# Designing a minibinder for an Alistipes DUF2867 domain-containing protein

Target sequence: MKIHKTDIPPRSLLTPCLPGDYHDCFTYGMTCRRKISPDDLMTAFWTTMPGWLNTLFKLRNALVRPFGLQTDNGDAKQLEKAIRSGRDYRMMSVVGKTDNETVISLDDKHLKAYLSVYAEAREIHLSTLVRYHNRLGFFYFNLIRPFHTLVVKSMFRRIIKAHGL

Starting minibinder: MSEELKEILAILIQPFLMLQVGLKVLDAEDDDDDDDDKLFTREEKRELKRQARINSPILIVLIIAFYIAIRRQKKKQ

Modelled complex:
Amino acid sequence: MKIHKTDIPPRSLLTPCLPGDYHDCFTYGMTCRRKISPDDLMTAFWTTMPGWLNTLFKLRNALVRPFGLQTDNGDAKQLEKAIRSGRDYRMMSVVGKTDNETVISLDDKHLKAYLSVYAEAREIHLSTLVRYHNRLGFFYFNLIRPFHTLVVKSMFRRIIKAHGL
Amino acid sequence: MSEELKEILAILIQPFLMLQVGLKVLDAEDDDDDDDDKLFTREEKRELKRQARINSPILIVLIIAFYIAIRRQKKKQ
């Protein structure tokens, strides 16, 4: 099983948004032709999080709670329902859908990130595009860029295995 | 002012934790030594380790400084 870096697919809903402030795409090639729902794959990112990611959120919340900062990360089941129905939930919006692609955005005061799952007969593409709202968004994302790659590739491998691909 | 300091503190804490957790994830992946199952390239691993080595001490110092600044404002109120 190999996940490799590619360009964002020319037919992706993200292509008109290129180049953005940052973008990447990771592609997985399947051995057999498969018809796979982009919504199933997109929602799996949020419902099958690895334990180390849950630990990260728990640690962050514990450290910021004494200062009264928000610690509510939302409900993965509600997020799944919103993605499938095309509705917003918290900072997430469904940007667009086709038979082959689901695109969501996560928008806060510092940056807006687009996440796209584009499923073809033998390939699945996972694309990210980021636009910074301010200098803090720029510094923040550049600081965590290696972690972003790690998360995206790790979760991509997890959802591929979970779907028997 | 105090709310701004708290937001900056949160912006510092999250990337610090991400770097530490990322290092642990890389260590676990190194134990999985199947050639065709390597998830991360050597450059990806090197970049995370470089970021953690350079930025973790800076982030800790900044986190402590902002924590002290917030504590000082509470005492003066």

All structures and binding outcomes here were computed, and none was measured.

## The first helix and the loop

The first design made the binder edits Leu9→Lys/Val25→Ile/Glu29→Asp/Asp36→Gln. Leu9 had rested on the target's Phe67, Val25 on Trp52 and Leu150, and Glu29 had paired with Arg157, while Asp36 only grazed Lys2. Predicted affinity decreased sharply, with no reliable complex, so the starting sequence remained the baseline. A charge beside Phe67 or a shortened acid may have been responsible.

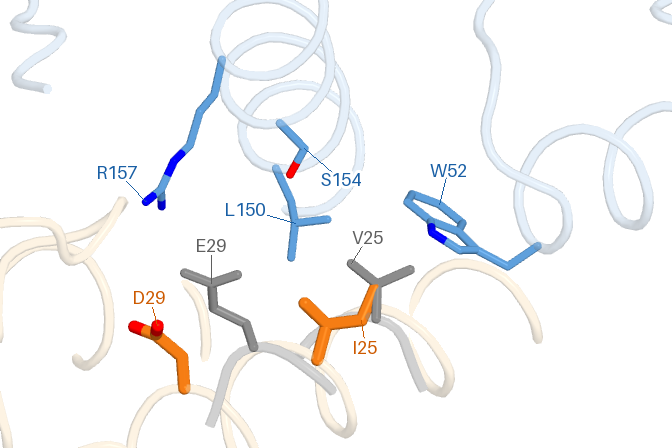
Val25→Ile and Glu29→Asp near the target's Trp52, Leu150 and Arg157, with old side chains gray, new ones orange and target residues blue. Throughout, dashed lines are the polar contacts of just the one model drawn; the discussion ignores those that don't recur across predictions.

Leu39→Gln changed a loop residue that lay against the target's Lys153, Ser154 and Arg157. Predicted binding was stronger, and this became the baseline. Gln39 kept a backbone hydrogen bond to Lys153 and contact with Arg157. The binder's Asp37 and Gln51 gained hydrogen bonds and its Leu48 reached the target's Phe147, although Glu29 lost its salt bridge. The benefit may have come from this wider resettling.

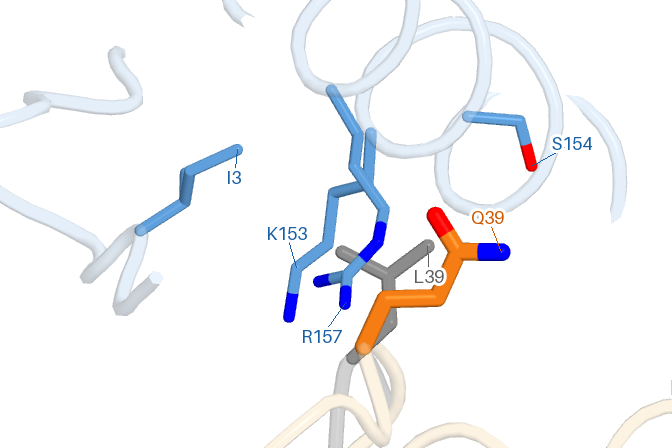
Leu39→Gln beside the target's Lys153, Ser154 and Arg157.

## The hydrophobic face

Next came Ile11→Phe/Met18→Leu/Glu47→Tyr/Leu48→Val. Ile11 had touched the target's His110 and Leu136; Met18 its Leu56, Ile144 and Phe147; and Glu47 and Leu48 its Pro146, with Leu48 also meeting Phe147 and Leu150. Computed binding went down steeply, and no convincing arrangement emerged. The reshaped side chains perhaps fitted poorly, but none could be singled out.

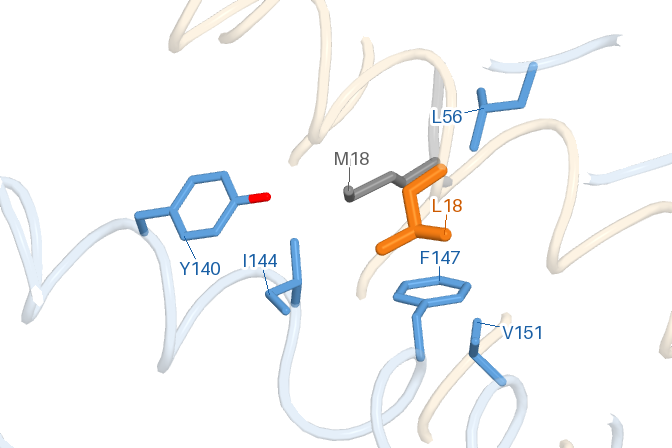
Met18→Leu among the target's Leu56, Ile144 and Phe147.

Leu17→Lys replaced a side chain nestled among the target's Leu56, Leu59, Arg60 and Leu63. Predicted binding was far weaker, and the binder could not be placed with confidence. Burying a charge among leucines, next to an arginine, was probably too costly.

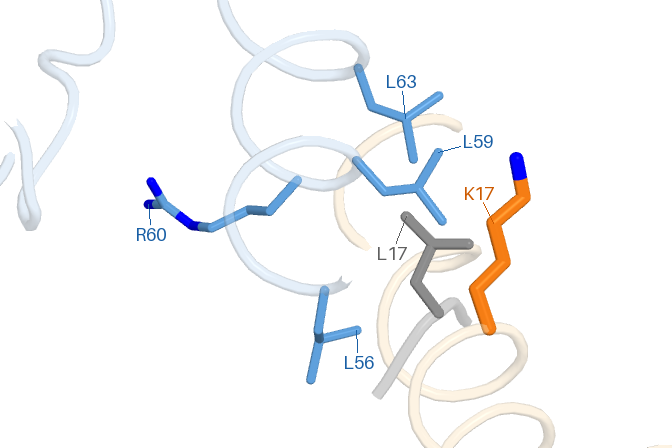
Leu17→Lys among the target's Leu56, Leu59, Arg60 and Leu63.

In Lys6→Tyr/Pro15→Trp/Gln51→Met, the old lysine had touched the target's Phe67 and Leu69, and the proline Tyr140 and Leu143. The glutamine had met Pro146 and hydrogen-bonded to Asn142's backbone. A large decrease in predicted affinity followed, without a dependable complex. Tryptophan may have been too bulky for the proline's place.

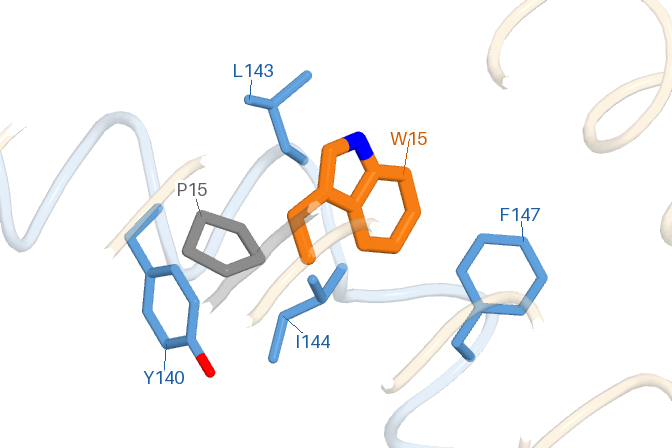
Pro15→Trp near the target's Tyr140, Leu143 and Ile144.

Leu19→Phe/Val25→Thr/Leu26→Ile altered a residue skimming the target's Leu143 and two that covered Leu150, with Val25 also on Trp52. Computed binding fell a long way. Phe19 remained marginal, Thr25 only brushed Trp52, Ile26 lost steady contact, and the binder's loop lost its hydrogen bonds to the target. Uncovering the nonpolar patch plausibly loosened this end.

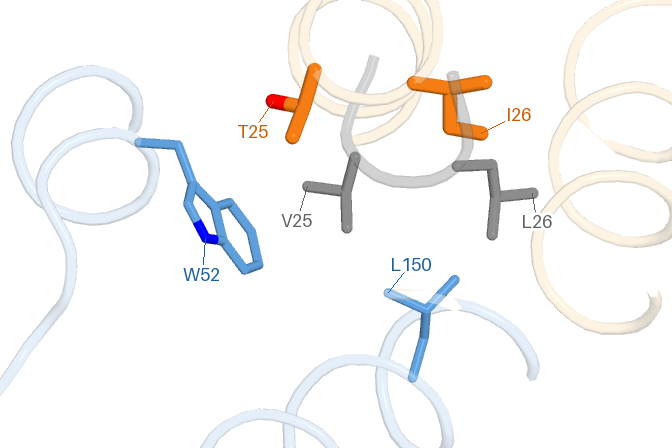
Val25→Thr and Leu26→Ile near the target's Trp52 and Leu150.

## Around the target's Arg60, Leu63 and Tyr140

The next design carried Ile11→Met/Gln14→Glu/Ala65→Lys. Ile11 had lain on the target's His110 and Leu136, Gln14 had hydrogen-bonded to Tyr140, and Ala65 had no lasting contact. Predicted affinity increased, and all three edits entered the baseline. Glu14 kept the hydrogen bond and added a salt bridge to Arg60, Met11 extended to Tyr140, and Lys65 stayed clear. Charge pairing and fuller packing could both have contributed.

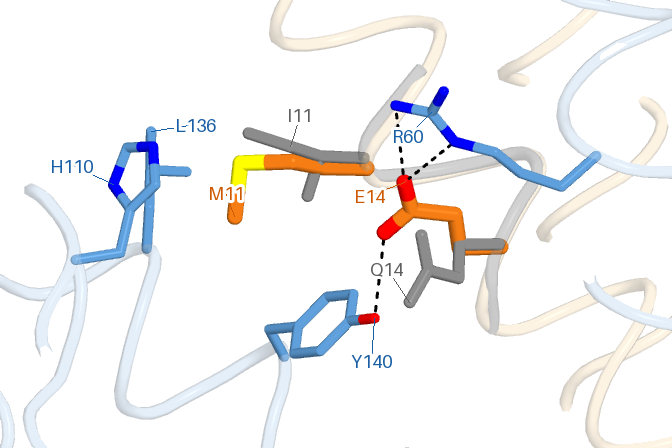
Ile11→Met and Gln14→Glu with the target's Arg60, His110, Leu136 and Tyr140.

Met11→Ala/Leu17→Phe/Met18→Ile/Leu26→His changed residues that had covered, respectively, the target's Tyr140 region, Leu56–Leu63 stretch, Ile144 region and Leu150. Predicted binding was much weaker, and the binder's position was uncertain. Since three replacements were nonpolar, shape may have mattered as well as hydrophobicity.

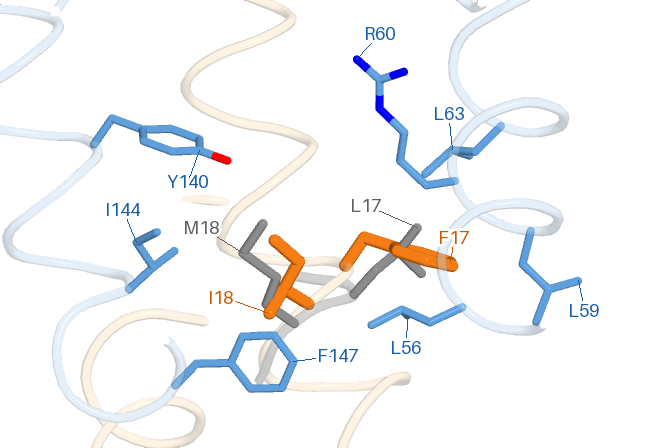
Leu17→Phe and Met18→Ile near the target's Leu56, Leu63, Ile144 and Phe147.

Ile13→Met was tried alone, where isoleucine had touched the target's Leu63. Computed binding dropped heavily, leaving no trustworthy complex. The contacts offered no clear explanation for so large an effect.

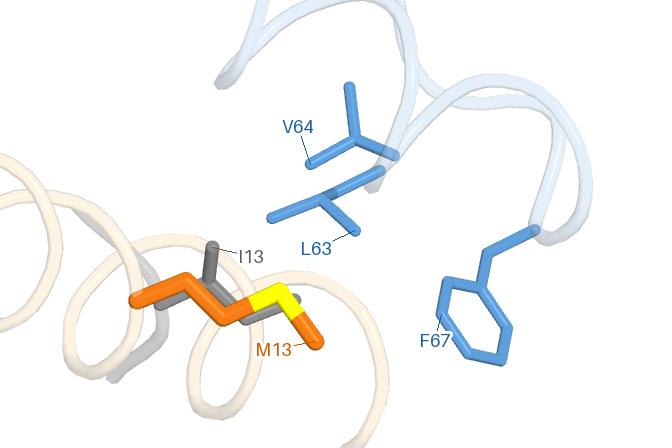
Ile13→Met near the target's Leu63, Val64 and Phe67.

Leu17→Glu/Val25→Ile/Glu44→Asp followed. Leu17 had occupied the target's leucine cluster, Val25 had touched Trp52, and Glu44 had met Thr149 and paired with Lys153. Predicted affinity decreased greatly. Glu17 hydrogen-bonded to Arg60's backbone but left Leu63, Ile25 stayed on Trp52, and Asp44 kept the salt bridge without the packing. Together with the lysine result, this suggested that position 17 tolerated neither charge.

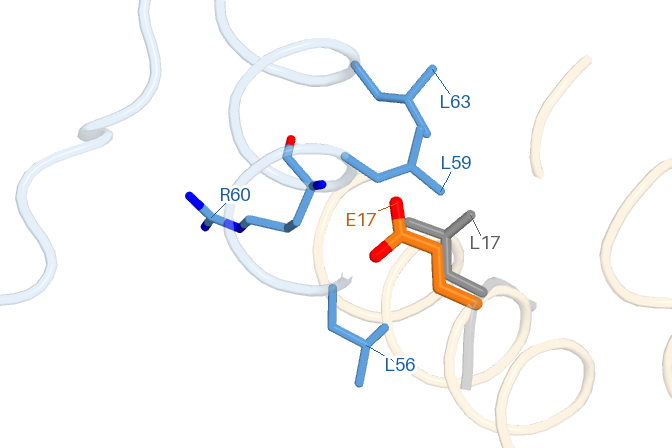
Leu17→Glu among the target's Leu56, Leu59, Arg60 and Leu63.

## The second helix and the edges of the site

Ile13→Lys/Gln51→Arg/Tyr67→Gln replaced the binder's contacts with the target's Leu63, Asn142 and Pro146, and Phe67, respectively. Predicted binding became far weaker. Lys13 made only glancing contact, Gln67 had no steady partner, and Arg51 sat near the target's Arg145. Lost nonpolar cover and repulsion between arginines were both plausible causes.

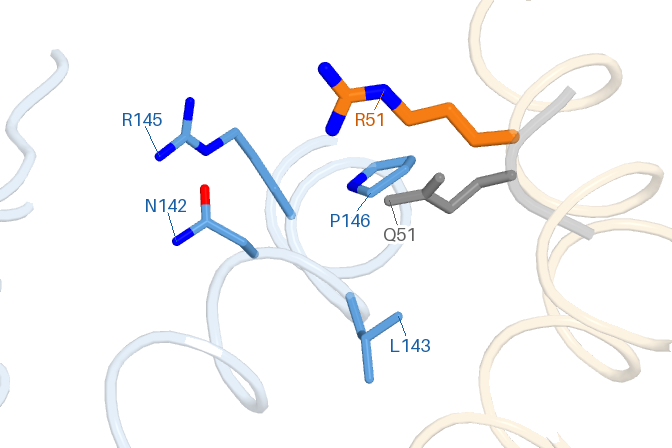
Gln51→Arg near the target's Asn142, Arg145 and Pro146.

Another design combined Ala10→Val/Asp32→Ile/Gln39→Leu/Asn55→Ser. Ala10 had just brushed the target's Arg60, Val64 and Leu69, and Asp32 had no regular partner. Gln39 had met Lys153 and Arg157, and Asn55 Leu143. Computed binding went up, making this the baseline. Val10 settled against Val64 and Leu69, Ile32 stayed free, and Ser55 largely withdrew. Leu39 recovered its original contacts, and the binder's Glu29 again paired with Arg157. Valine may have filled a gap, but was never tested alone. Leucine's return suggested that the preference at 39 depended on context, or that the other edits outweighed it.

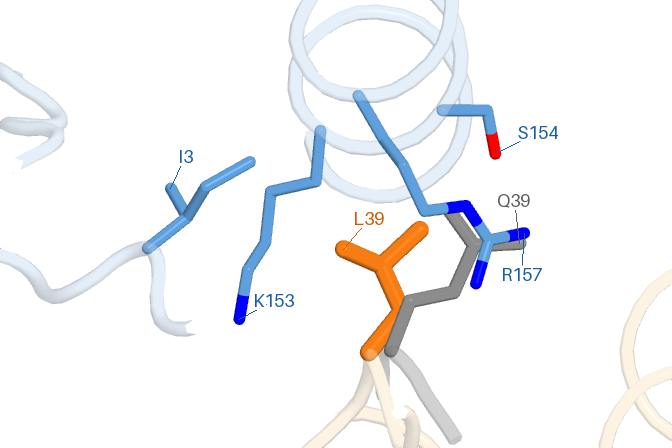
Gln39→Leu beside the target's Lys153, Ser154 and Arg157.

Ile13→Met/Gln51→Glu/Ala52→Met came next. Ile13 had touched the target's Leu63, Gln51 had met Pro146 and hydrogen-bonded to Leu143's backbone, and Ala52 had no steady contact. Predicted affinity decreased. Met13 added contact with Phe67, Glu51 paired with Arg145, and Met52 reached Pro146 and Phe147, but the binder's Pro15, Val21 and Glu44 lost some packing. The longer side chains may have displaced better contacts.

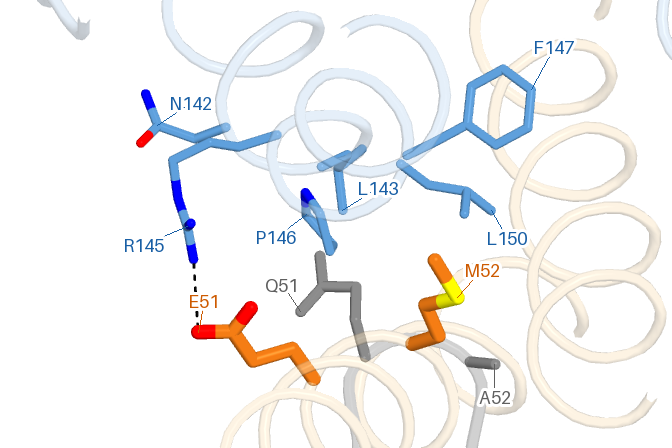
Gln51→Glu and Ala52→Met near the target's Arg145, Pro146 and Phe147.

Ile13→Met/Ala52→Met/Ser56→Ala again replaced the isoleucine on the target's Leu63, along with two residues lacking regular partners. Predicted binding was weaker. The methionines made the same contacts as before and Ala56 made no steady ones, while the binder's Lys6 lost its hydrogen bond to the target's Phe67. Met13 was a suspect, having lowered predicted affinity alone, though Met52 was never isolated.

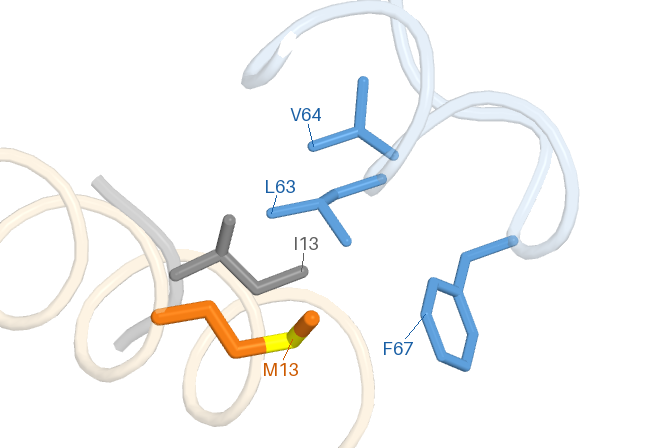
Ile13→Met near the target's Leu63, Val64 and Phe67.

Arg72→Glu reversed a binder charge that had no sustained contact with the target. Computed binding was essentially unchanged, and the baseline stood. Glu72 also stayed off the interface, which probably explained the indifference.

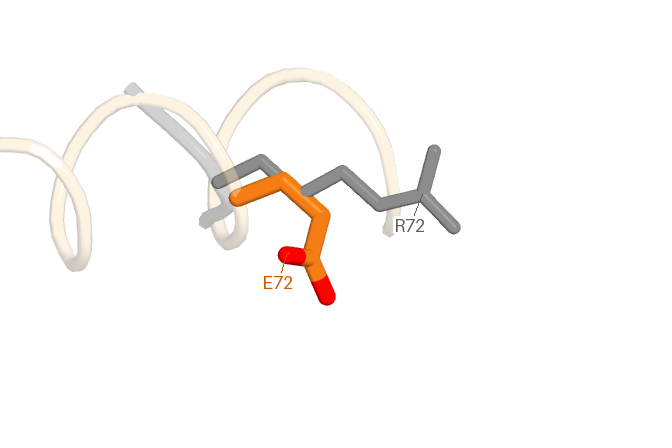
Arg72→Glu, with no target residue close enough to draw.

Glu7→Gln/Leu19→Pro/Asp37→Ser/Glu44→Lys changed the acids paired with the target's Lys109 and Lys153, plus Leu19, which grazed Leu143, and Asp37, which grazed Met1 and Arg157. Predicted affinity decreased drastically, and no credible complex formed. Proline could have distorted the first helix, and Lys44 could have repelled Lys153.

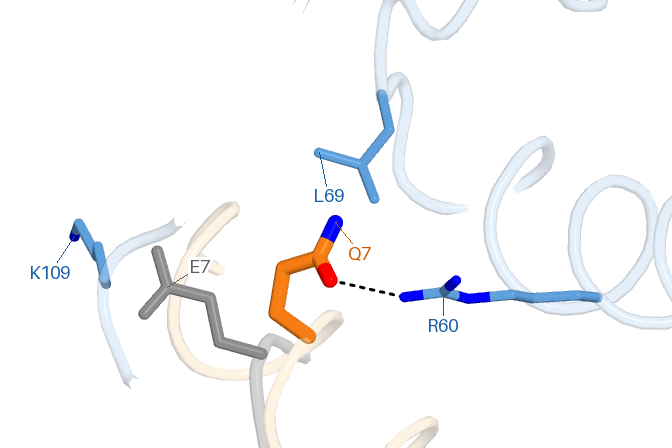
Glu7→Gln near the target's Arg60, Leu69 and Lys109.

Gln51→Glu was then tested alone, replacing the glutamine that met the target's Leu143 and Pro146. Predicted binding stayed about the same, and the edit was not kept. Glu51 still touched Leu143, but without the hydrogen bond or a salt bridge to Arg145. That hydrogen bond thus appeared dispensable.

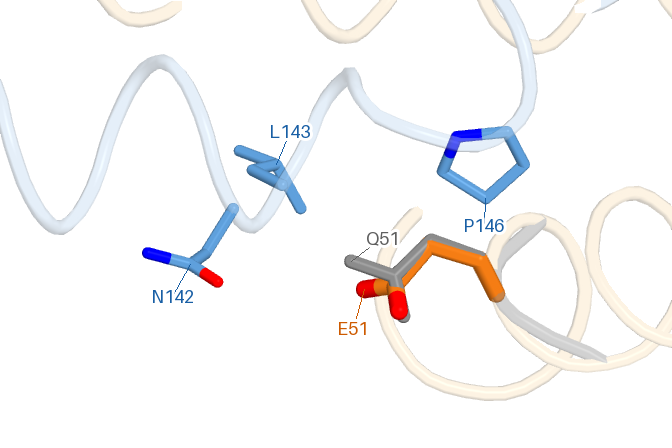
Gln51→Glu near the target's Asn142, Leu143 and Pro146.

Leu19→Met/Asp37→Glu/Gln51→Glu added to that edit changes at two residues lightly touching the target, Leu19 at Leu143 and Asp37 at Met1 and Arg157. Computed binding went down markedly. Met19 lay on Leu143 and Phe147, and Glu37 made a backbone hydrogen bond with Arg157, but Glu51 drew back and the binder's Glu14 lost its packing on Tyr140. Because Glu51 alone was neutral, the other edits or the combination probably caused the loss.

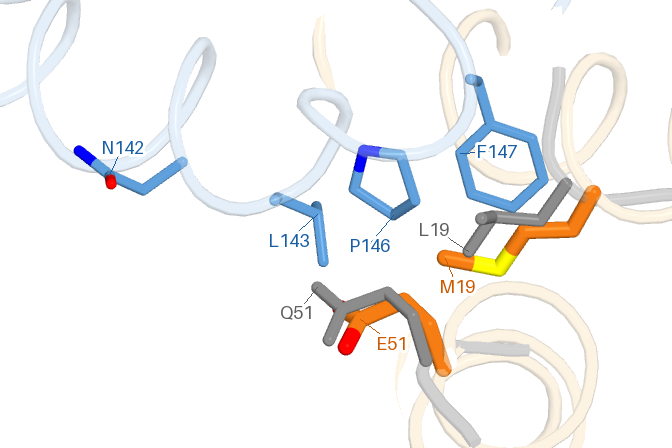
Gln51→Glu and Leu19→Met near the target's Leu143, Pro146 and Phe147.

## The whole interface

The best design carried Ala10→Val/Ile11→Met/Gln14→Glu/Asp32→Ile/Asn55→Ser/Ala65→Lys. Its complex was confidently modelled, and its predicted binding was far stronger than the starting design's.

Final sequence: MSEELKEILVMLIEPFLMLQVGLKVLDAEDDIDDDDDKLFTREEKRELKRQARISSPILIVLIIKFYIAIRRQKKKQ

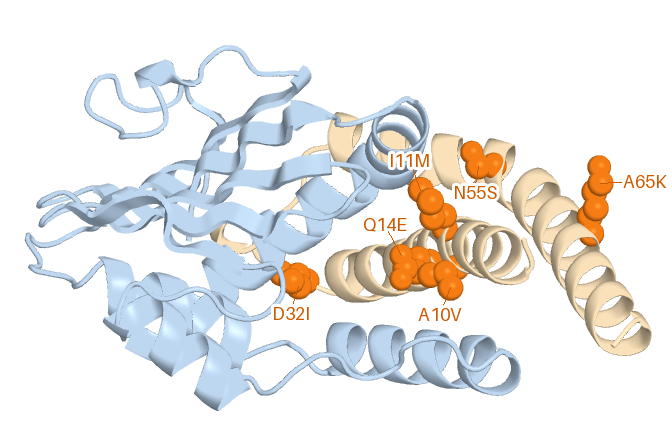
The final complex, with the target pale blue, the binder pale orange and side chains that differ from the start as orange spheres.

The predictions favored a closely fitted nonpolar face on the binder's first helix. Leu17 among the target's leucines and Ile13 on Leu63 had the clearest support from single edits. Evidence from combined edits favored Val10 on Val64 and Leu69, Met11 by Tyr140, compact Pro15, Met18 by Ile144 and Phe147, and Val25 and Leu26 over Trp52 and Leu150.

The favored design also set acids opposite the target's basic residues: Glu7 at Lys109, Glu14 at Arg60, Glu29 at Arg157 and Glu44 at Lys153. Binder position 39 accepted leucine or glutamine, and positions 51 and 72 tolerated glutamate.

The predictions argued against charge at binder position 17, methionine at 13 and, less directly, positive side chains facing the target's Arg145 or Lys153. Added contacts did not by themselves raise predicted affinity, and several came at the expense of existing packing.